Designing a minibinder against a DUF5655 domain-containing protein

The target, a DUF5655 domain-containing protein: MERRDDELERFFARDPLMLPIYRVLEDRILEEIGADVLIRVQETQITFSDRRVFGCASLPIRRKRDWPRHCLMVTFGLAHRVDAPRIAVATEPYPNRWTHHVLVERPDEIDDELMAWMREAHAFALSKGGAGRPSA

The starting binder: MKKVKVTREEFKKEAKNEYIYEVLIDEADDAKENGKKKVSFSAEYDGEIIKLEIENGEYFIYREE

Predicted starting complex, target first:
């Protein structure tokens, strides 16, 4: 992972205080999910992939009235809906896939609960690409 | 609504969400390898309903007309 600092500074230019929070998330993803996770800084989102995309981080573009003025949006997909207070939005874009959005305002909100959801999202994404897997 | 064939680049732009675009592309690749012909996706984003399909390697969106 090299030379990403310039990309991140550009991505977070419109809300620079979210960059330190993002770095905590990125560090925990690489340390706890996998050092080989592919991280791509894209136009509106930073995506996390291990052969399959399993989550992303972004700065909200359109926000609801009650959302914090400054927050990092963390997004992940699971096979089921999580019913927890910190889930700001949950949608089911197609059967058996639930996309969740969590709004993070502080570094300590990158916590064990959020990382457990990110780990489950990683496992979910890998289970979908299992054609030719052993067990037959 | 009207189903309109689009290029991959037009599809990426219409998805408005790079994560959802990549999820759908990953699902389409899986479907193709597993012999499925069609992957459909529908979501509400910012008050709009976005409906996207990949069918036989071709990309489609739905527009109000």
């Amino acid at each position: 992972m090299e030379r990403r600092d310039d990309e991140l500074e550009r991505f977070f230019a419109r809300d620079p205080l979210m960059l330190p929070i993002y770095r905590v998330l990125e560090d925990r993803i690489l340390e706890e999910i996998g050092a080989d996770v592919l991280i791509r800084v894209q136009e509106t989102q930073i995506t996390f992939s291990d052969r399959r995309v399993f989550g992303c981080a972004s700065l909200p573009i359109r926000r609801k009235r009650d959302w914090p003025r400054h927050c990092l949006m963390v997004t992940f997909g699971l096979a089921h809906r999580v019913d927890a207070p910190r889930i700001a939005v949950a949608t089911e874009p197609y059967p058996n896939r639930w996309t969740h959005h969590v709004l993070v305002e502080r570094p300590d909100e990158i916590d064990d609960e959020l990382m457990a959801w990110m780990r489950e999202a990683h496992a979910f994404a890998l289970s979908k690409g299992g054609a030719g897997r052993p067990s037959a | 609504m009207k189903k309109v064939k689009v290029t991959r680049e037009e599809f990426k732009k219409e998805a408005k969400n790079e994560y959802i675009y990549e999820v759908l592309i990953d699902e389409a690749d899986d479907a193709k390898e597993n012999g499925k012909k069609k992957v459909s996706f529908s979501a509400e984003y910012d008050g709009e309903i976005i409906k996207l399909e990949i069918e036989n390697g071709e990309y489609f969106i739905y527009r109000e007309e």

All structures and binding outcomes described here are computed predictions, and none has been measured in an experiment.

1. What happens if the starting binder, our first parent, takes leucine in place of Val23, glutamine in place of Ser40 and histidine in place of Asp46? The set is predicted to be harmless but no improvement, so the parent stays. Leu23 keeps valine's contact with target Arg97 but loses target Val53 and Tyr94. His46 still rests against target Arg62, without aspartate's salt bridge, and binder position 40 only grazes the target with either side chain.

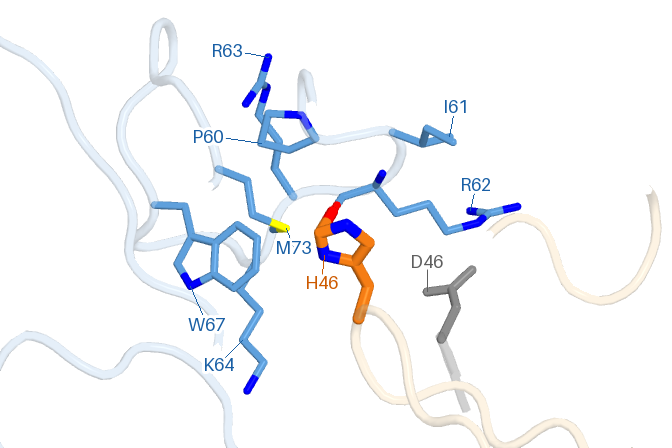
Histidine in place of Asp46 near target Arg62, Lys64 and Trp67, with the old side chain gray, the new one orange and target residues blue. The close-ups each come from a single predicted structure, whose polar contacts are dashed; the description keeps to bonds found in a majority of the models.

2. What about histidine in place of Ile20, phenylalanine in place of Glu27 and glutamine in place of Asp46? The calculation disfavors them. In the parent, Ile20 hardly reaches the target, but Glu27 and Asp46 form salt bridges with target Lys128 and Arg62. Losing those charge pairs may be the cost, though the variant cannot be placed reliably enough to tell.

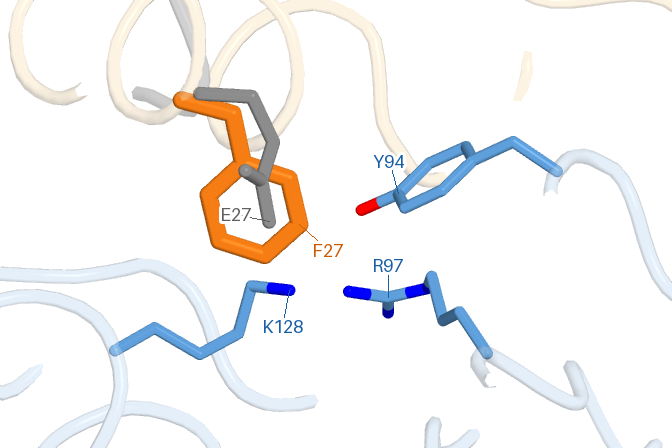
Phenylalanine in place of Glu27, laid onto the parent's pose beside target Tyr94, Arg97 and Lys128.

3. How does the binder fare with phenylalanine in place of Tyr19 and aspartate in place of Glu22? The modelled interaction gets weaker, and its geometry is uncertain. Both residues sit in the binder's second helix, where Tyr19 hydrogen-bonds to target Arg97 and the Gly77 backbone, and Glu22 reaches target Arg40 and Gln42. Removing a hydroxyl and shortening an acid could disturb those polar links, but this round cannot separate the effects.

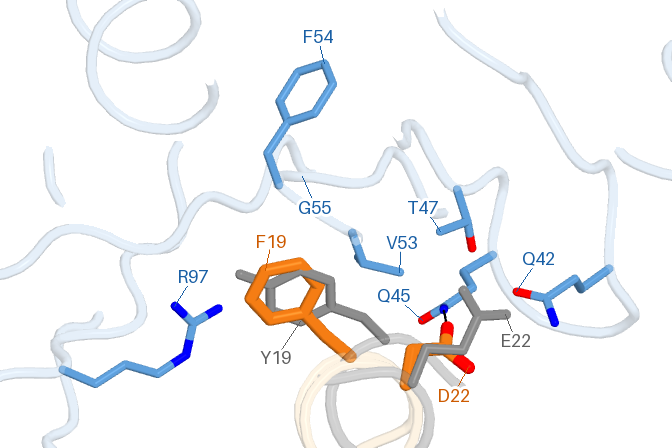
Phenylalanine in place of Tyr19 and aspartate in place of Glu22, with target Gln42, Gln45, Val53 and Arg97.

4. What follows from aspartate in place of Glu18 and valine in place of Asp30? This pair is predicted to be harmful. The parent's Glu18 hydrogen-bonds to the target backbone from Glu43 to Gln45, while Asp30, farther along the helix, pairs with target Arg52. No dependable pose emerges, but valine cannot form a salt bridge, which is one plausible explanation.

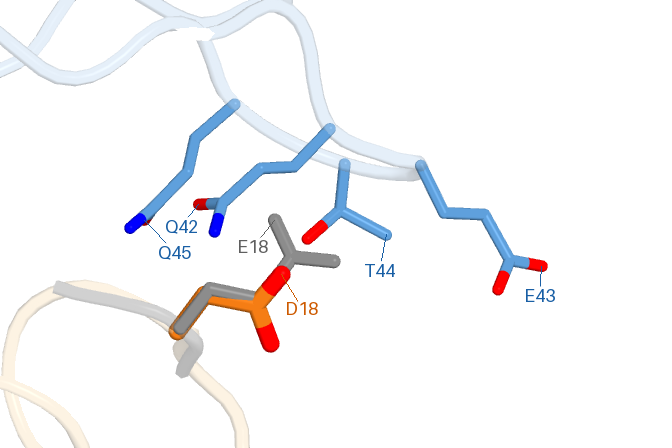
Aspartate in place of Glu18, beside target Gln42, Glu43, Thr44 and Gln45.

5. Suppose phenylalanine in place of Tyr19 comes with phenylalanine in place of Asp26? Together they are predicted to destabilize the complex, leaving its arrangement unclear. The binder's Asp26 lies against target Arg52 and hydrogen-bonds to the backbone of target Val53. A bulky nonpolar ring cannot supply that bond, although the accompanying substitution keeps us from blaming position 26 alone.

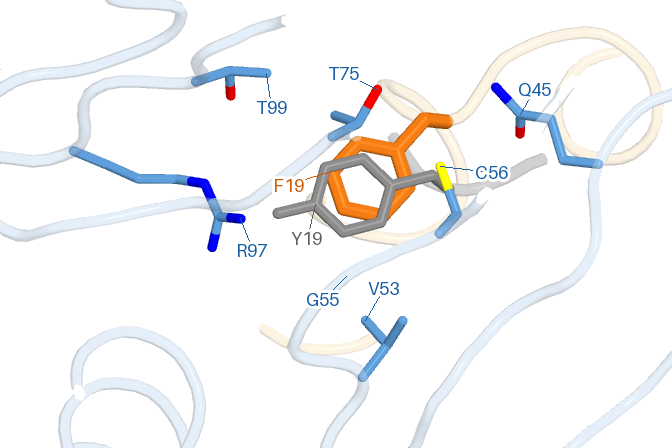
Phenylalanine in place of Tyr19, laid onto the parent's pose among target Val53, Gly55, Cys56, Thr75 and Arg97.

6. What do tyrosine in place of Glu27 and valine in place of Asn34 do? They are disfavored by the calculation, which finds no convincing placement for the variant. The parent's Asn34 has no lasting target contact, whereas Glu27 hydrogen-bonds to target Tyr94 and pairs with target Lys128. As in round 2, an aromatic ring may be a poor replacement for that acid.

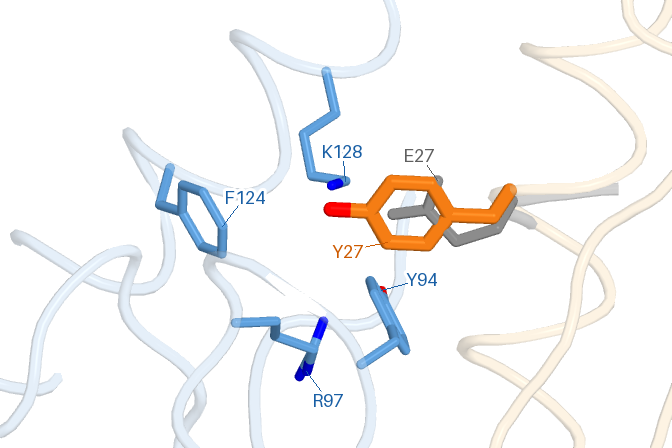
Tyrosine in place of Glu27, overlaid on the parent's pose with target Tyr94, Arg97, Phe124 and Lys128.

7. And aspartate in place of Glu27, with lysine in place of Asp30? These substitutions are predicted to be damaging. The shorter acid may struggle to reach target Lys128, and lysine puts a positive charge where the parent pairs with target Arg52. Both explanations are inferred from the parent, since the variant's pose is unreliable.

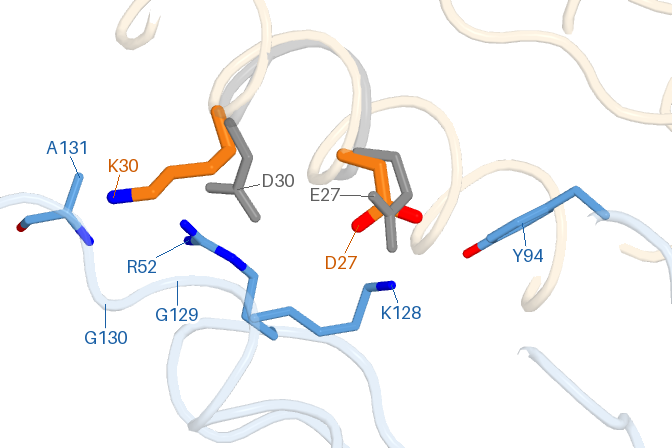
Aspartate in place of Glu27 and lysine in place of Asp30, laid onto the parent's pose near target Arg52, Tyr94 and Lys128.

8. What would you expect from leucine in place of Ile25 and proline in place of Asp46? The modelled interaction gets stronger, and this design becomes the parent. Binder loop position 46 trades its salt bridge with target Arg62 for packing against target Arg63, Lys64 and Trp67, while some hydrogen bonds to target Gln45 disappear elsewhere. Proline may help by stiffening the loop and offering a nonpolar surface. Leu25 makes no persistent target contact, but could contribute through the binder's fold.

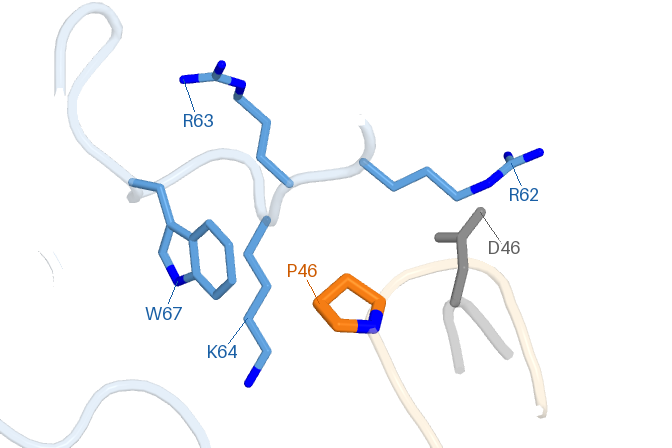
Proline in place of Asp46, with target Arg62, Arg63, Lys64 and Trp67.

9. How does this parent respond to aspartate in place of Glu18 and asparagine in place of Glu64? The calculation strongly disfavors the pair and offers no trustworthy pose. The binder's Glu64 is in a loop with no regular target contact, so suspicion falls on shortening Glu18, which lies along target Gln42 to Gln45. Neither substitution is tested alone, however, so the cause stays open.

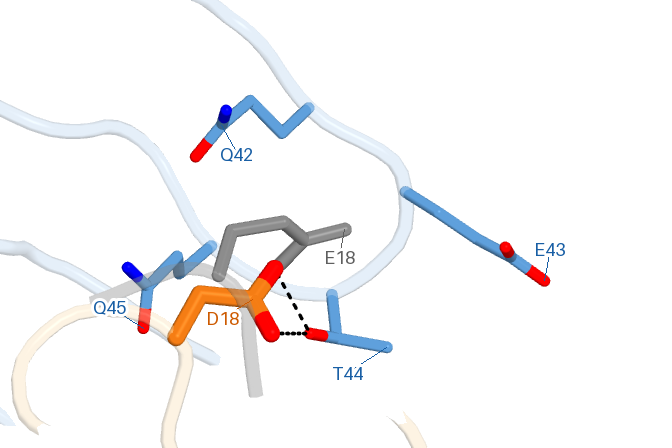
Aspartate in place of Glu18, shown against target Gln42 through Gln45.

10. With Leu25 and Pro46 now present, what comes of phenylalanine in place of Tyr19 and aspartate in place of Glu22? They are predicted to be very harmful. The parent's Tyr19 hydrogen-bonds to target Arg97, and its Glu22 forms a salt bridge with target Arg40. As in round 3, disturbing both may be too much, though there is no reliable structure to show it.

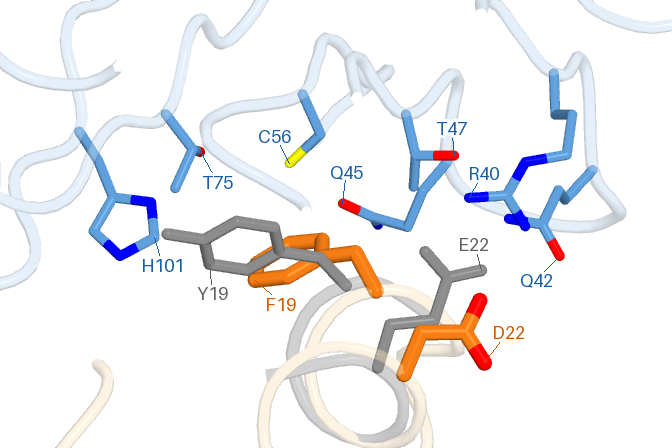
Phenylalanine in place of Tyr19 and aspartate in place of Glu22, overlaid on the parent's pose with target Arg40, Gln42, Cys56 and Thr75.

11. What if the binder carries glutamine in place of Glu18 and leucine in place of Tyr45? The modelled interaction gets much weaker, with no settled pose. The binder's Tyr45, on its second strand, lies against target Val89, Thr91 and His101 and hydrogen-bonds to that histidine. Leucine offers neither the ring nor the hydroxyl, while glutamine removes the charge at position 18, and either loss could matter.

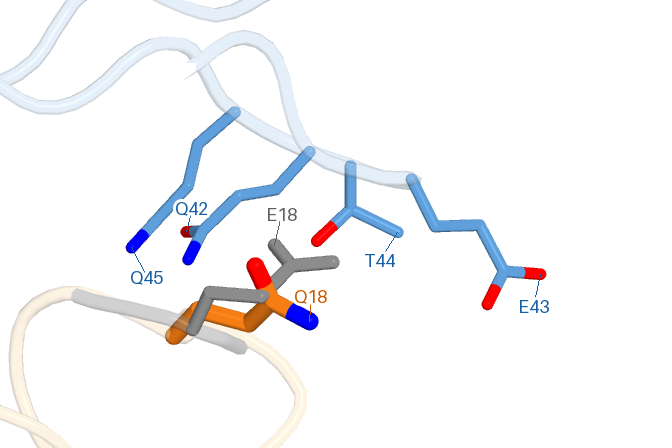
Glutamine in place of Glu18, beside target Gln42, Glu43, Thr44 and Gln45.

12. Where does aspartate in place of Glu18 lead when joined by isoleucine in place of Val39? This combination is predicted to be tolerated, with no gain, and the parent is kept. Asp18 still hydrogen-bonds to target Thr44 and the neighboring backbone, while Ile39 makes no consistent contact. The shorter acid can evidently serve here, so the contacts do not explain the large loss in round 9.

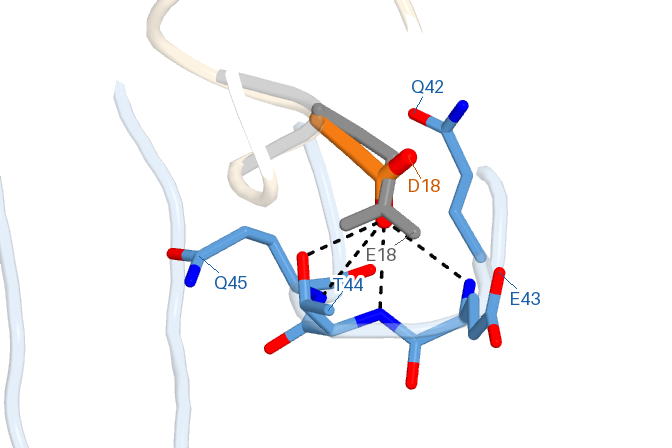
Aspartate in place of Glu18, next to the target stretch from Gln42 to Gln45.

13. What about phenylalanine in place of Tyr19 together with phenylalanine in place of Ala43? They are predicted to stabilize the complex greatly, and both pass into the new parent. The binder shifts, and Phe19 keeps tyrosine's packing against target Val53, Gly55, Cys56 and Thr75 while adding Phe54, Phe76, Gly77 and Thr99. Binder Phe43 meets target Pro93, where alanine met Thr91, and binder Asp26 gains a salt bridge with target Arg52. Without its hydroxyl, the ring at 19 may settle more fully against the target. Since it also appears in the disfavored rounds 3, 5 and 10, any benefit seems to depend on its companions.

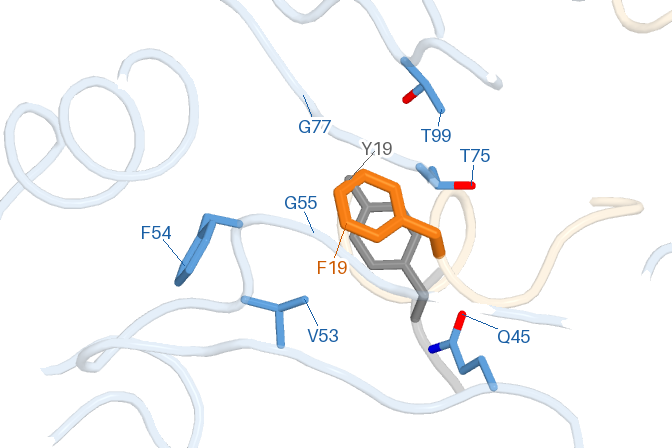
Phenylalanine in place of Tyr19, among target Val53, Phe54, Gly55, Thr75, Gly77 and Thr99.

14. How do arginine in place of Glu18 and serine in place of Tyr45 play out? They are predicted to be severely damaging. Arg18 loses the hydrogen bond to target Thr44 and only brushes Gln45, while little Ser45 gives up target Val89 and His101. The binder moves, and its Phe19 slips off target Phe76 and Gly77. As in round 11, positions 18 and 45 change together, so their shares are unknown.

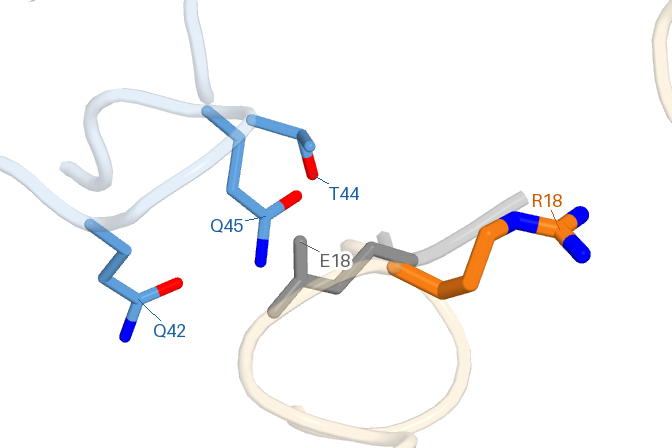
Arginine in place of Glu18, with target Gln42, Thr44 and Gln45.

15. What is the effect of arginine in place of Lys16 and phenylalanine in place of Val23? The calculation disfavors it. Phe23 keeps target Arg97 and adds Gly77, Trp98, Thr99 and Phe124, but Arg16 brings a positive charge close to target Arg62. Binder Asp26 also loses its salt bridge to target Arg97, and binder Tyr45 its hydrogen bond to target His101. These polar costs may outweigh the extra packing.

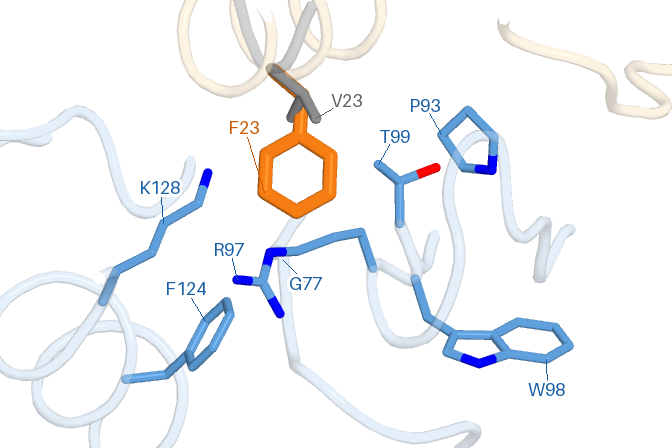
Phenylalanine in place of Val23, near target Gly77, Arg97, Trp98, Thr99 and Phe124.

16. Suppose we have aspartate in place of Glu18, aspartate in place of Glu22 and asparagine in place of Glu64? The set is predicted to be advantageous and is carried forward. Asp22 hydrogen-bonds to target Gln45, which this parent's Glu22 only skims. Asp18 preserves the contacts with target Thr44 and Gln45, and Asn64 has no stable partner on the target. All three appeared in disfavored rounds, so the pose adopted in round 13 may be what suits the shorter acids.

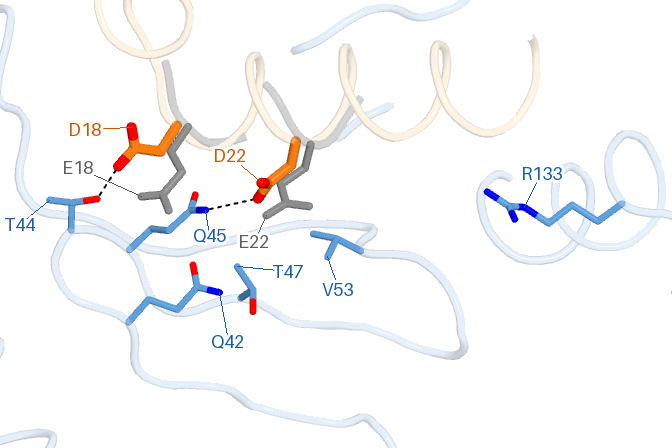
Aspartate in place of both Glu18 and Glu22, with target Gln42, Thr44, Gln45 and Val53.

17. What happens with glutamine in place of Glu27, tyrosine in place of Glu33 and asparagine in place of Phe43? The modelled interaction gets far weaker, and the binder sits in a different pose. Position 27 loses its salt bridges to target Arg97 and Lys128, and position 43 leaves target Pro93. Gln27 now meets target Gln45 and Ile61, and Tyr33 meets target Ile61 and Arg62, apparently without making up the difference.

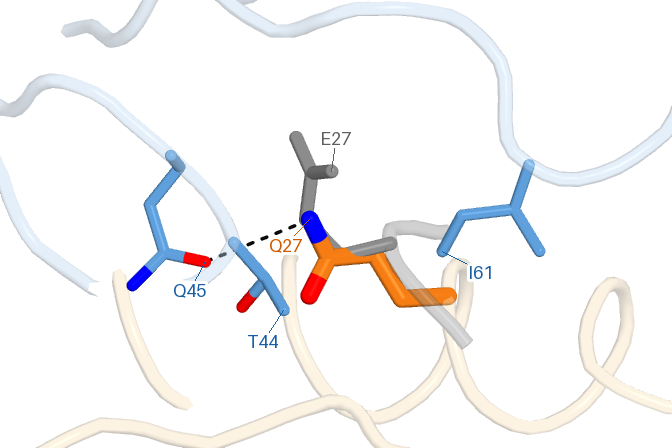
Glutamine in place of Glu27, with the parent laid onto the variant's pose near target Thr44, Gln45 and Ile61.

18. How about isoleucine in place of Phe19, isoleucine in place of Asp30 and glutamine in place of Pro46? These are predicted to destabilize the complex sharply, and no credible pose results. In the parent, Phe19 packs broadly, Asp30 pairs with target Arg52 and Arg133, and Pro46 touches target Lys64 and Val89. Losing the flat ring, the charge or the loop's rigidity could each contribute.

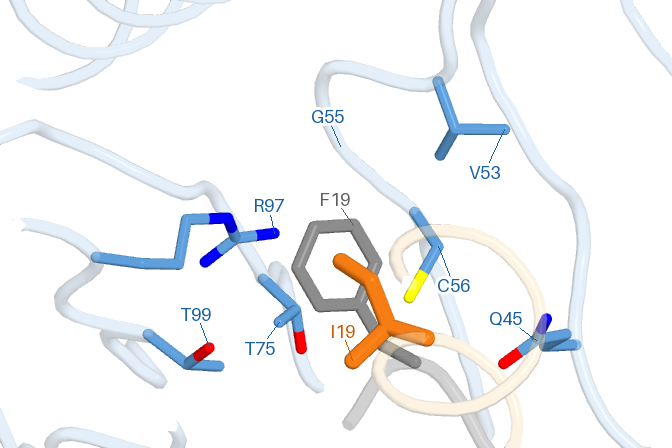
Isoleucine in place of Phe19, among target Val53, Gly55, Cys56, Thr75 and Thr99.

19. What would glutamate in place of Asp22 and isoleucine in place of Phe41 do? The pair is heavily disfavored by the calculation. Glu22 loses the hydrogen bond to target Gln45 and makes only glancing contacts, while binder Asp26 stops packing against target Arg97. Ile41 retains target Tyr94 and adds Pro93. This fits a preference for aspartate at 22 in this pose, though the missing ring at 41 may also matter.

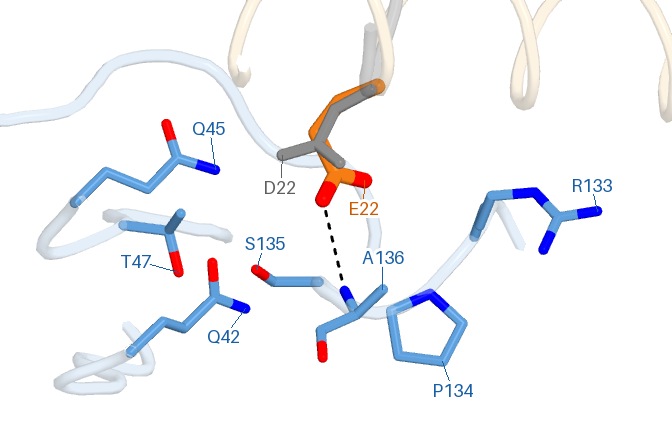
Glutamate in place of Asp22, with target Gln42, Gln45 and Arg133 through Ala136.

The best design by prediction is the parent established in round 16: MKKVKVTREEFKKEAKNDFIYDVLLDEADDAKENGKKKVSFSFEYPGEIIKLEIENGEYFIYRNE

It carries Asp18, Phe19, Asp22, Leu25, Phe43, Pro46 and Asn64. The calculation favors it greatly over the starting binder and is confident of its interface.

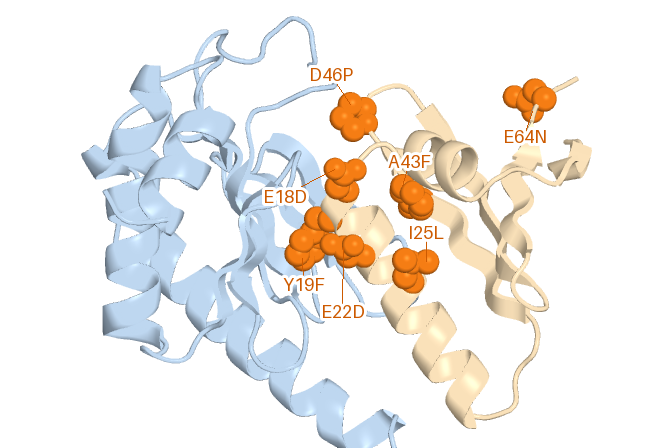
The whole final complex, with the target pale blue, the binder pale orange and side chains that differ from the start as orange spheres.

What, then, does this target want from a binder? The predictions favor a helix with an aromatic anchor and well-placed acids. Binder Phe19 covers the target surface formed by Val53 to Cys56, Thr75 to Gly77 and Thr99, and is favored in company with Phe43. Binder Asp26, Glu27 and Asp30 answer the positive charges of target Arg52, Arg97, Lys128 and Arg133. In this pose, short acids at binder positions 18 and 22 hydrogen-bond to target Thr44 and Gln45.

Beside the helix, the predictions favor rings along the binder's strand and loop: Phe41 against target Tyr94, Phe43 against target Pro93, Tyr45 against target Val89 and His101, and Pro46 against target Lys64 and Val89. They disfavor designs that remove the helix's acids, shrink these aromatic side chains or put positive charge near the target's arginines. Each preference is inferred from combined substitutions, and the same side chain can be predicted to help in one setting and harm in another.